# An antibody Fv against a YchJ-like NTF2-like domain

The target is a bacterial protein containing a YchJ-like middle NTF2-like domain. The site spans an acidic loop, the helix after it, and several strands with their adjoining loops.

Target sequence: MKISVNSLCPCGSLKKYKKCCKLFHDNIKKPSNALELMKSRFSAYAFEQSEYIIKTTHKDNPDFSTNISVWREEIEMFSKNTNFEKLEILNFEESEFEAFVTFKATLFQNNNDISFIEKSKFKKLDDIWLYVTGEFYDKDEKLLN

Starting Fv: VH: QVQLQESGPGLVKPSETLSLTCTVSGFSVTRNGWHWVRQAPGKGLEWLGVIPFLIIKHYNTPFTSRLTISVDTSKNQFSLKLSSVTAADTAVYYCARGRSGYSFHWGQGTLVTVSS VL: EIVLTQSPDFQSVTPKEKVTITCRASQSVAEWLHWYQQKPDQSPKLLIKHATELVSGIPSRFSGSGSGTDFTLTINSLEAEDAATYYCQQHTNRQATFGQGTKLEIK

A model of the two together, with the target as the first chain:
Amino acid sequence: MKISVNSLCPCGSLKKYKKCCKLFHDNIKKPSNALELMKSRFSAYAFEQSEYIIKTTHKDNPDFSTNISVWREEIEMFSKNTNFEKLEILNFEESEFEAFVTFKATLFQNNNDISFIEKSKFKKLDDIWLYVTGEFYDKDEKLLN
Amino acid sequence: QVQLQESGPGLVKPSETLSLTCTVSGFSVTRNGWHWVRQAPGKGLEWLGVIPFLIIKHYNTPFTSRLTISVDTSKNQFSLKLSSVTAADTAVYYCARGRSGYSFHWGQGTLVTVSS
Amino acid sequence: EIVLTQSPDFQSVTPKEKVTITCRASQSVAEWLHWYQQKPDQSPKLLIKHATELVSGIPSRFSGSGSGTDFTLTINSLEAEDAATYYCQQHTNRQATFGQGTKLEIK
Repeated sequence: MKISVNSLCPCGSLKKYKKCCKLFHDNIKKPSNALELMKSRFSAYAFEQSEYIIKTTHKDNPDFSTNISVWREEIEMFSKNTNFEKLEILNFEESEFEAFVTFKATLFQNNNDISFIEKSKFKKLDDIWLYVTGEFYDKDEKLLN
Repeated sequence: QVQLQESGPGLVKPSETLSLTCTVSGFSVTRNGWHWVRQAPGKGLEWLGVIPFLIIKHYNTPFTSRLTISVDTSKNQFSLKLSSVTAADTAVYYCARGRSGYSFHWGQGTLVTVSS
Repeated sequence: EIVLTQSPDFQSVTPKEKVTITCRASQSVAEWLHWYQQKPDQSPKLLIKHATELVSGIPSRFSGSGSGTDFTLTINSLEAEDAATYYCQQHTNRQATFGQGTKLEIK
């Protein structure tokens, strides 16, 4: 299901997408912290902004790929087949160069519930926050640490 | 609390298709990357492939023409099919859950022998 | 493909000794190097994840170090139950590979 630029931003800000995460995706603003980056990446998946996902992925990410055209196509296929229904922030920890965001994503693919919890790791490189990796949990799994 | 159990025929004839199923308990099969690894008798570990959270599968290069990994969400299972097997495919087959940085949580393993 | 080369292939060791196993990657794998213990007829057991992180429930005599291309698993006071084969493993650029294994036996 496609979401209009006039609809509420998938990040949960209660602002229209065009006045919220679209500003990051159009390079008008940059995220000021890892939480803002994470929310903007969730919205990027929902709005098929594959270049934003690639641009904001740290080179140390274990899924980082030098085959950009294949990577872009993978992101686009995921975005097109997925309904990004809700994002809930569960925890945010940030230091000067490293951060963790724990969130719950409510997602559907062809009416299948593929929702999960992720504890995502971010690093700051040259004053830019980048996504490094994540640990996935069941939506009902108890989070320890 | 997450448990993985391999099942399937222990004996497969040459040229036929090896078919294994991994049953996942305590976690939804839809929310993770799921791997197959094998170990020939007396040999080391060989990664076969993964079905990641995204639906695009990644296989070890030598197996790309013979290997299929699939998911059955209704049974909370994922499966391996390896076509055109030979004696060289005799191994213990493990399913595995990929964690952050792709460390593995392993199933118990099941021996599959390829023999006439 | 990233090749992981372990050293030594085999070592006969005495209880209480310090044991060091190395894993060398042909290209950088950042911190995404993991160590497993495998006893005969058992599945591999994760000991160390992310190069240095001891997994919950694993004895503190096990430790890991390194990053990039050179990694070490250390057992600081070997116990008889540590006789096993040890593997390093990485997964980067969409591919997983394992080291060839290091077999430890007790004298």

All structures and binding changes here come from computation, and none has been measured. Binder residues carry H: or L: for the heavy or light chain, target residues have no prefix, and numbering runs sequentially along each chain.

At the start, the light chain and H:Y102 hold the loop from D60 to D63, while L:E31 pairs with K121 and K123. CDR-H2 meets the helix at E74 and F78, CDR-H3 lies against E135, and CDR-H1 reaches S115, F116, Y137 and D138.

## CDR-L3, CDR-H1 and the charged contacts

Trial 1 is L:N93→H, and for this variant we'd expect binding on par with the starting design's. The asparagine in CDR-L3 makes a main-chain hydrogen bond with P62, whereas histidine only grazes P62, F64 and S65. CDR-H2 contacts also rearrange, which may offset the loss. The mutation is not kept.

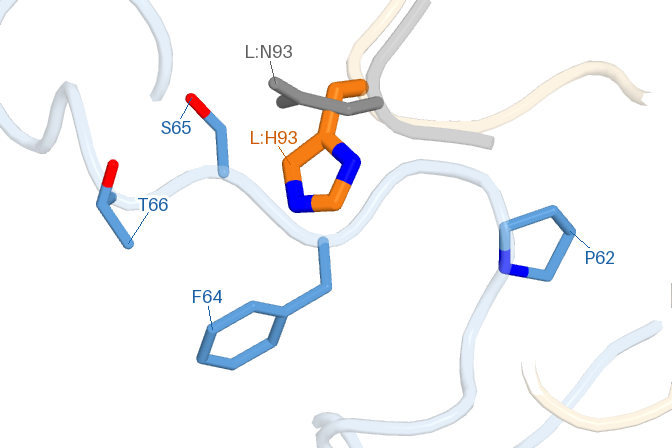
L:N93→H beside P62, F64 and S65, with the old side chain gray, the new one orange and target residues blue. Here and below, any dashes link polar atoms that lie close in one sampled model; some don't hold up in repeat predictions, and the text doesn't count them.

According to the prediction, the H:R31→Y/H:I55→V/H:Y102→W variant of trial 2 binds no differently from the start. H:Y31 gives up the salt bridge to D138 but keeps the bond to the S115 backbone and adds contact with I114. H:W102 loses the tyrosine's hold on P62 and D63, and neither residue at H:55 engages the target steadily. New hydrogen bonds elsewhere may compensate, and the starting design stays.

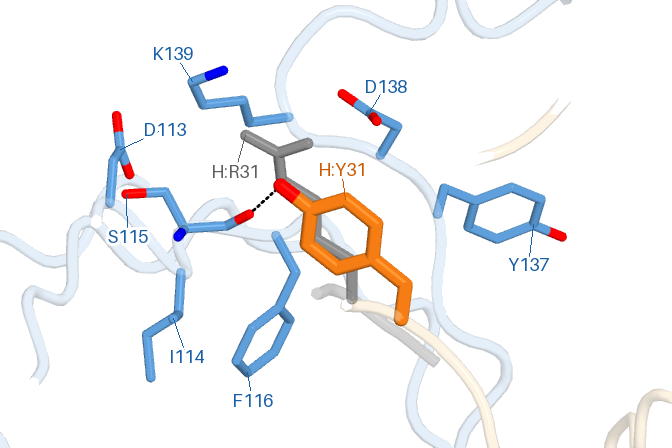
H:R31→Y with I114, S115, F116 and D138.

In trial 3, the predicted affinity conferred by H:R99→Y/L:E31→Y/L:N93→H trails that of the start. H:Y99 still rests against E135 but cannot pair with its charge, and L:Y31 lets go of K121 and K123. L:H93 retains the P62 backbone bond this time and was neutral alone, so the lost salt bridges are the likely cost. The set is dropped.

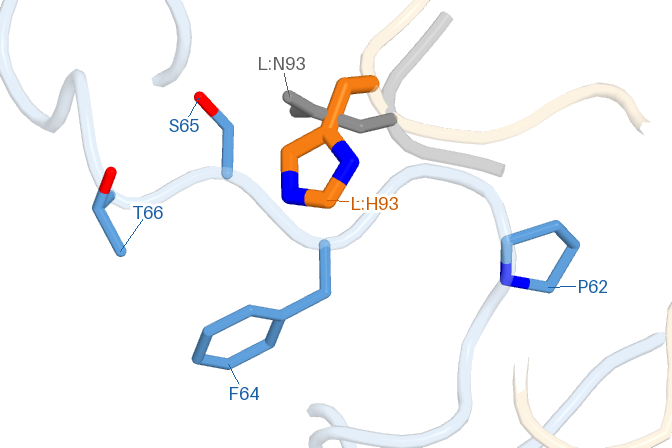
L:N93→H next to P62, F64, S65 and T66.

Following H:R31→T/H:S100→K/L:A30→D in trial 4, the modelled complex shows severely impaired binding. The original residues contact D138, E135 and D60, respectively, but the variant cannot be placed reliably, leaving no new contacts to compare. An aspartate beside D60 could be repelled, and threonine cannot replace the D138 salt bridge, though both explanations are conjecture. None of these mutations goes forward.

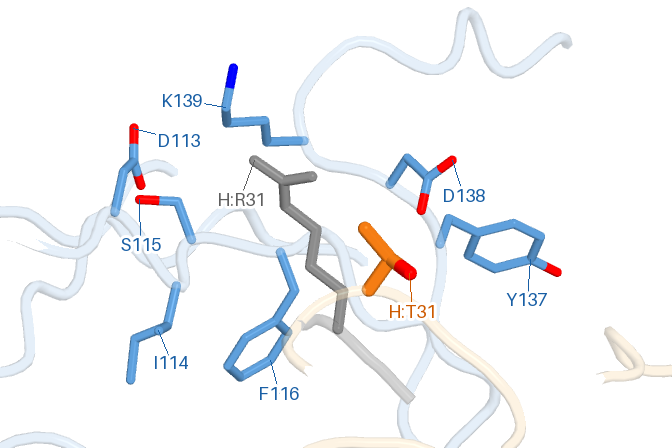
H:R31→T in the region of S115, F116 and D138.

## CDR-H2 between loop and helix

For the H:H58→R variant of trial 5, we'd expect stronger binding than the starting design's. Histidine has no stable partner here, while arginine forms salt bridges with D63 in the loop and E74 in the helix. Its length and dependable positive charge probably suit this acidic gap.

Nearby, H:I55 settles against M77 and N81 as H:F53 and H:L54 lose their aromatic partners, and L:N93 trades its P62 bond for one to S65. This becomes the best design so far.

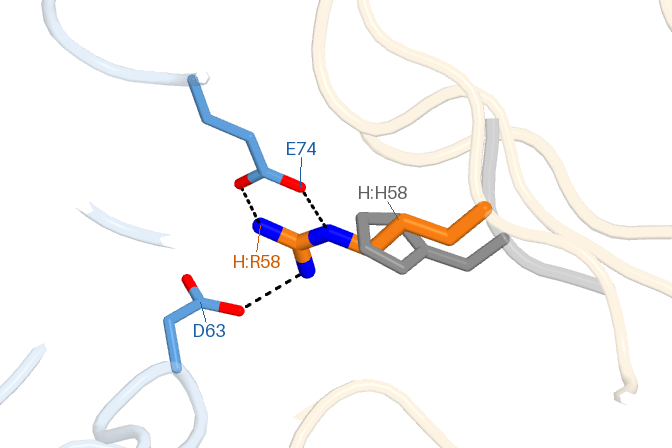
H:H58→R with D63 and E74.

## The heavy chain along E135 to D138

Trial 6 brings H:S28→Y/H:S100→N/H:G101→Y, predicted to bind no differently from the best design so far. H:Y101 adds a hydrogen bond to D63, where glycine only skimmed the target, but H:N100 loses the backbone bond to E135, and the H:R99 salt bridge goes too. H:Y28 finds no lasting partner. Gains and losses appear to cancel, and the set is left behind.

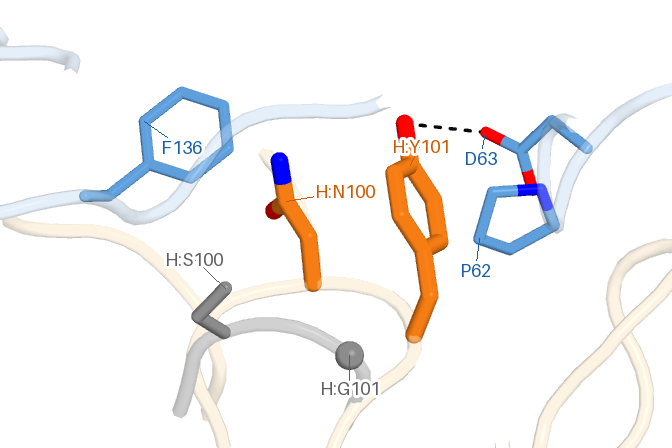
H:S100→N/H:G101→Y near P62, D63 and F136, with the old binder superimposed on the new pose.

In trial 7, the computed affinity conferred by H:R99→Y alone roughly equals that of the best design so far. The E135 salt bridge dwindles to a glancing contact, while H:N32 comes against F136. Arginine stays, but its charge seems dispensable. That points to L:E31→Y as the likelier cause of the loss in trial 3, although the backgrounds differ.

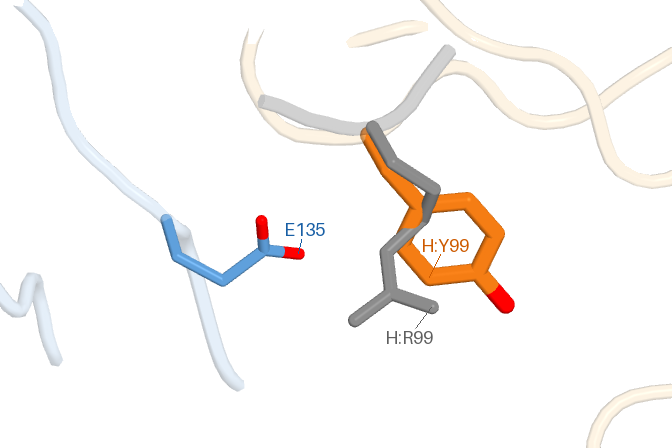
H:R99→Y beside E135.

Following H:S28→T in trial 8, the modelled complex shows essentially unchanged binding. Serine only brushes D138, whereas threonine sits against it and hydrogen-bonds through both backbone and side chain. L:N93 loses its bond to S65, but the contacts do not clearly explain why nothing is gained. Serine is retained.

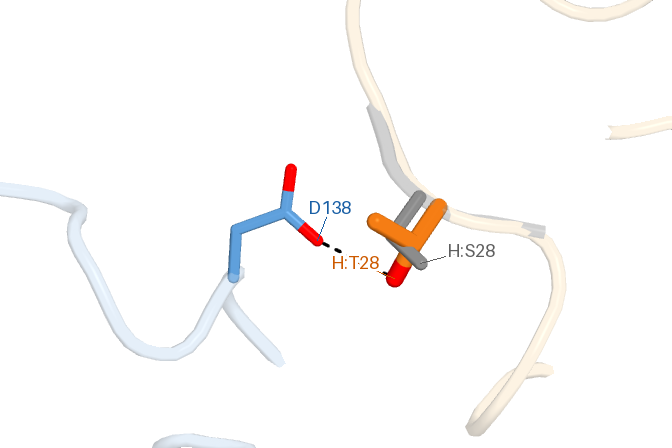
H:S28→T beside D138.

## The surface around P62

Trial 9 is L:W32→Y, for which we'd expect weaker binding than that of the best design so far. Both CDR-L1 residues hydrogen-bond to the D60 backbone and cover P62, but tyrosine leans onto D60 and no longer reaches T133. The larger indole probably matters because it spans loop and strand together, and it stays.

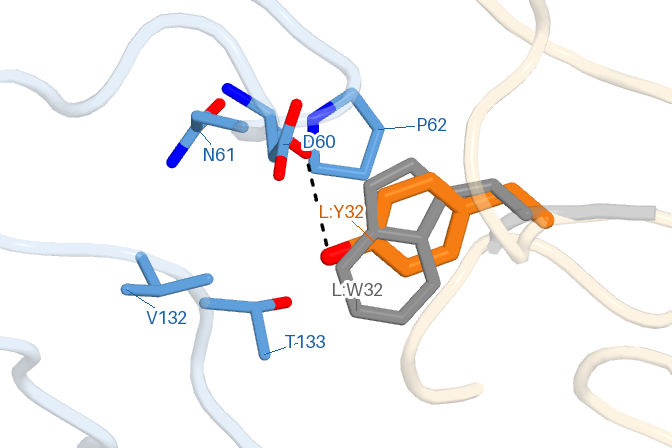
L:W32→Y among D60, P62, V132 and T133.

According to the prediction, trial 10's H:N32→G/H:S100→A/L:E53→T variant binds better than the best design so far. H:A100 lies against P62 where serine engaged E135. H:G32 loses a faint contact with F136, and L:53 has no steady partner before or after.

The pose shifts: H:F27 leaves Y137 and D138 to join H:R31 at L144, H:R97 bonds to the N145 backbone, and the H:R99 salt bridge breaks. The gain may come from this reseating, and no single mutation can be credited. All three are carried forward.

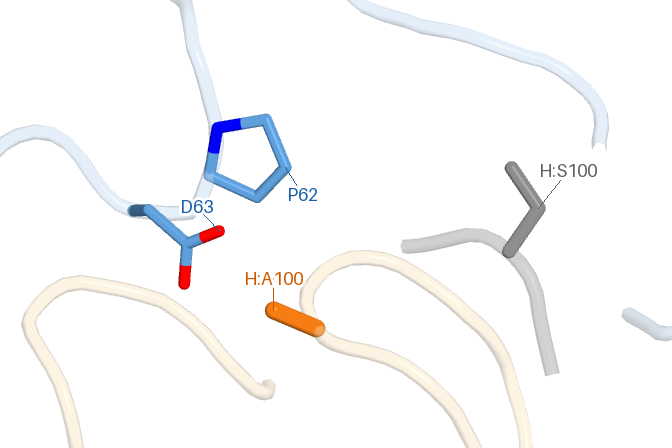
H:S100→A near P62 and D63, with the old binder superimposed on the new pose.

In trial 11, the predicted affinity conferred by L:H91→Y about matches that of the best design so far. Tyrosine rests against P62, which histidine hardly reaches. The pose moves again, returning H:F27 to Y137 and D138 and releasing L144 and N145. This looks like an even exchange, and the mutation is not adopted.

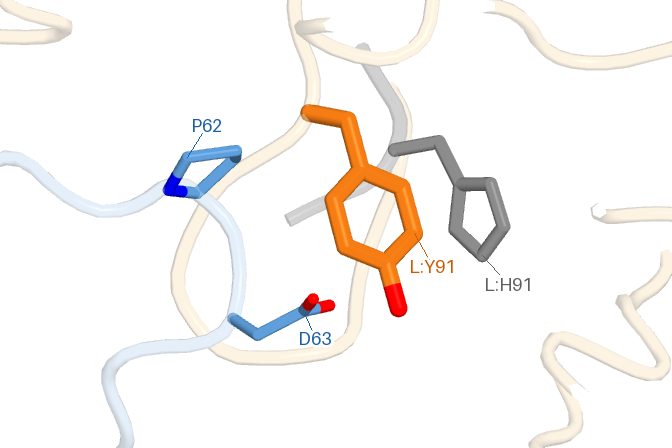
L:H91→Y beside P62 and D63.

Following H:I56→L/L:T52→S/L:N93→R in trial 12, the modelled complex shows impaired binding. H:L56 keeps E74 and adds M77, while L:52 remains without a stable contact. L:N93 by now bonds to both the P62 backbone and S65; arginine preserves only the former, and neighbouring L:R94 also loses touch with S65. A looser hold there may contribute, but the S65 bond disappeared harmlessly in trial 8, so the cause is uncertain. The set is discarded.

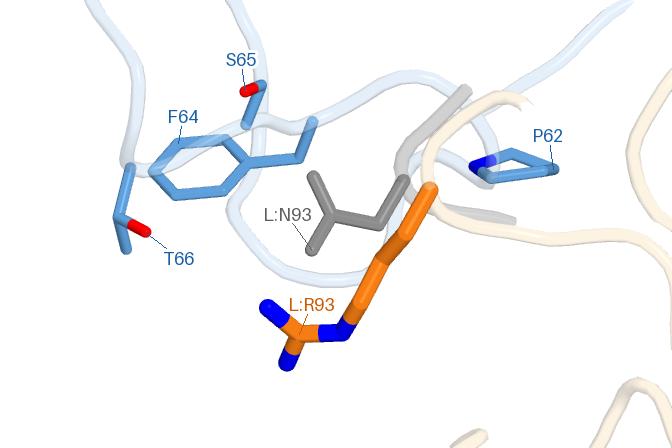
L:N93→R alongside P62, F64, S65 and T66.

## The target's C-terminal tail

For trial 13's H:R31→Y variant, we'd expect binding on par with the best design so far. Both residues bond to the S115 backbone and contact L144, and tyrosine also touches D138. Arginine has no D138 salt bridge to lose in this pose, which may make the exchange easy. H:R31 remains.

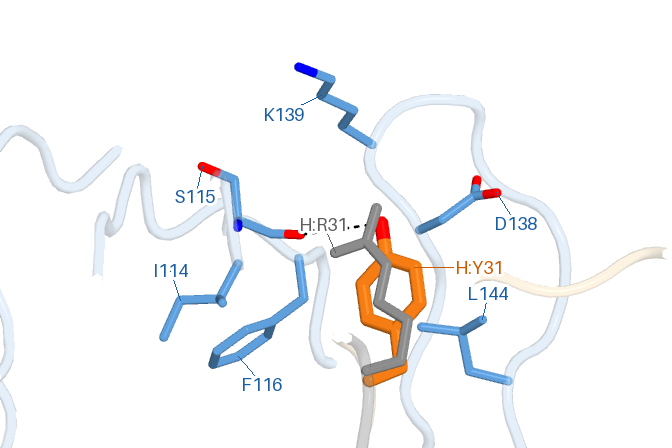
H:R31→Y with S115, D138 and L144.

Trial 14, H:R97→Y, is predicted to bind no differently from the best design so far. This CDR-H3 arginine bonds to the backbones of L144 and N145, and tyrosine keeps only the L144 bond. H:R31 and L:N93 lose hydrogen bonds too, while H:R31 gains contact with D138. The N145 bond seems to contribute little, and the design is left as it is.

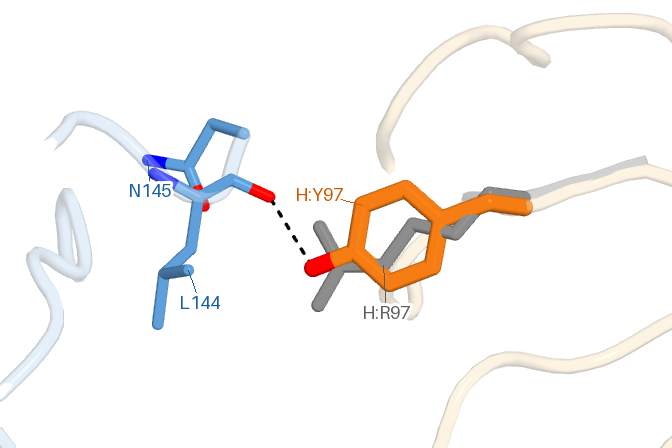
H:R97→Y beside L144 and N145.

## The acidic loop and neighbouring strand

In trial 15, the predicted affinity conferred by H:P52→K/H:A100→S/L:H91→Y exceeds that of the best design so far. In CDR-H2, lysine replaces an unengaged proline and forms a salt bridge with D63. The restored H:S100 leaves P62 to hydrogen-bond with T133 and, through its backbone, E135, while L:Y91 covers P62. The heavy chain releases L144 and N145, and H:F27 returns to Y137 and D138.

L:H91→Y was neutral alone, so the gain probably involves the heavy-chain mutations. Extra positive charge at D63 is an appealing explanation, but no variant isolates it. All three are kept.

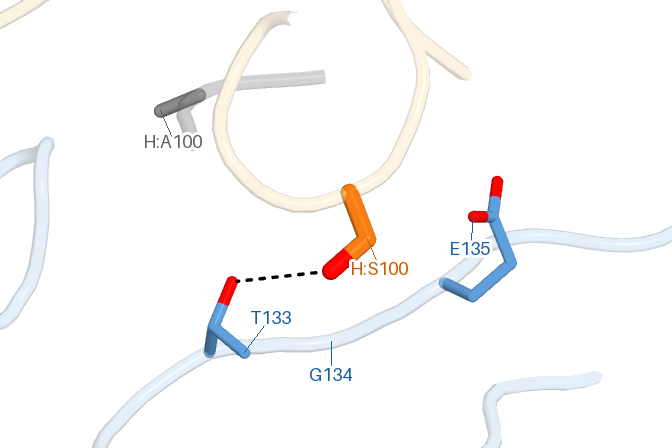
H:A100→S near T133, G134 and E135, with the old binder superimposed on the new pose.

## The whole interface

The best design overall carries H:N32→G/H:P52→K/H:H58→R/L:E53→T/L:H91→Y. It is predicted to bind far better than the start, and its interface is modelled with confidence.

Final Fv: VH: QVQLQESGPGLVKPSETLSLTCTVSGFSVTRGGWHWVRQAPGKGLEWLGVIKFLIIKRYNTPFTSRLTISVDTSKNQFSLKLSSVTAADTAVYYCARGRSGYSFHWGQGTLVTVSS VL: EIVLTQSPDFQSVTPKEKVTITCRASQSVAEWLHWYQQKPDQSPKLLIKHATTLVSGIPSRFSGSGSGTDFTLTINSLEAEDAATYYCQQYTNRQATFGQGTKLEIK

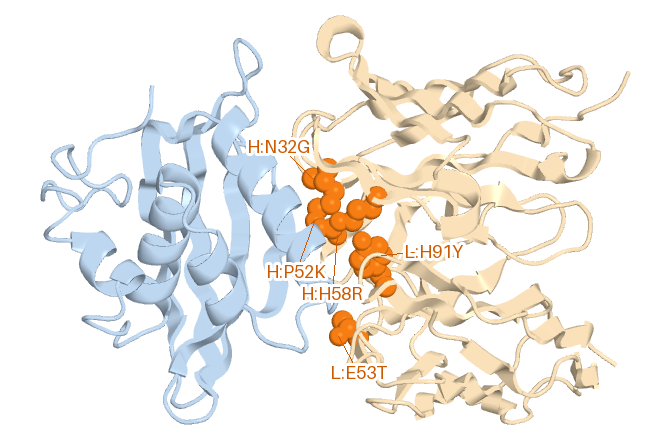
The final complex, with the target pale blue, the binder pale orange and side chains that differ from the start as orange spheres.

The predictions favor long, positive side chains facing D63 and E74. H:R58 has the clearest support, with H:K52 and L:R94 sharing that acidic patch. They also favor tryptophan at L:32 to span P62 and T133 and, less directly, an acid at L:31 opposite K121 and K123.

In the final model, hydrophobic residues from H:F53 to H:I56 cover M77, F78, I114 and F116, aromatic H:F27 meets Y137, and tyrosines at H:102 and L:91 lie against P62. Every design carried forward has a small residue at H:100. Tyrosine is tolerated at H:31, H:97 and H:99, with no predicted advantage over arginine.

The predictions argue against shrinking L:W32 to tyrosine. On the weaker evidence of combined mutations, they also disfavor removing the charge at L:31, putting arginine at L:93, and introducing an acid beside D60 together with lysine at H:100 and threonine at H:31.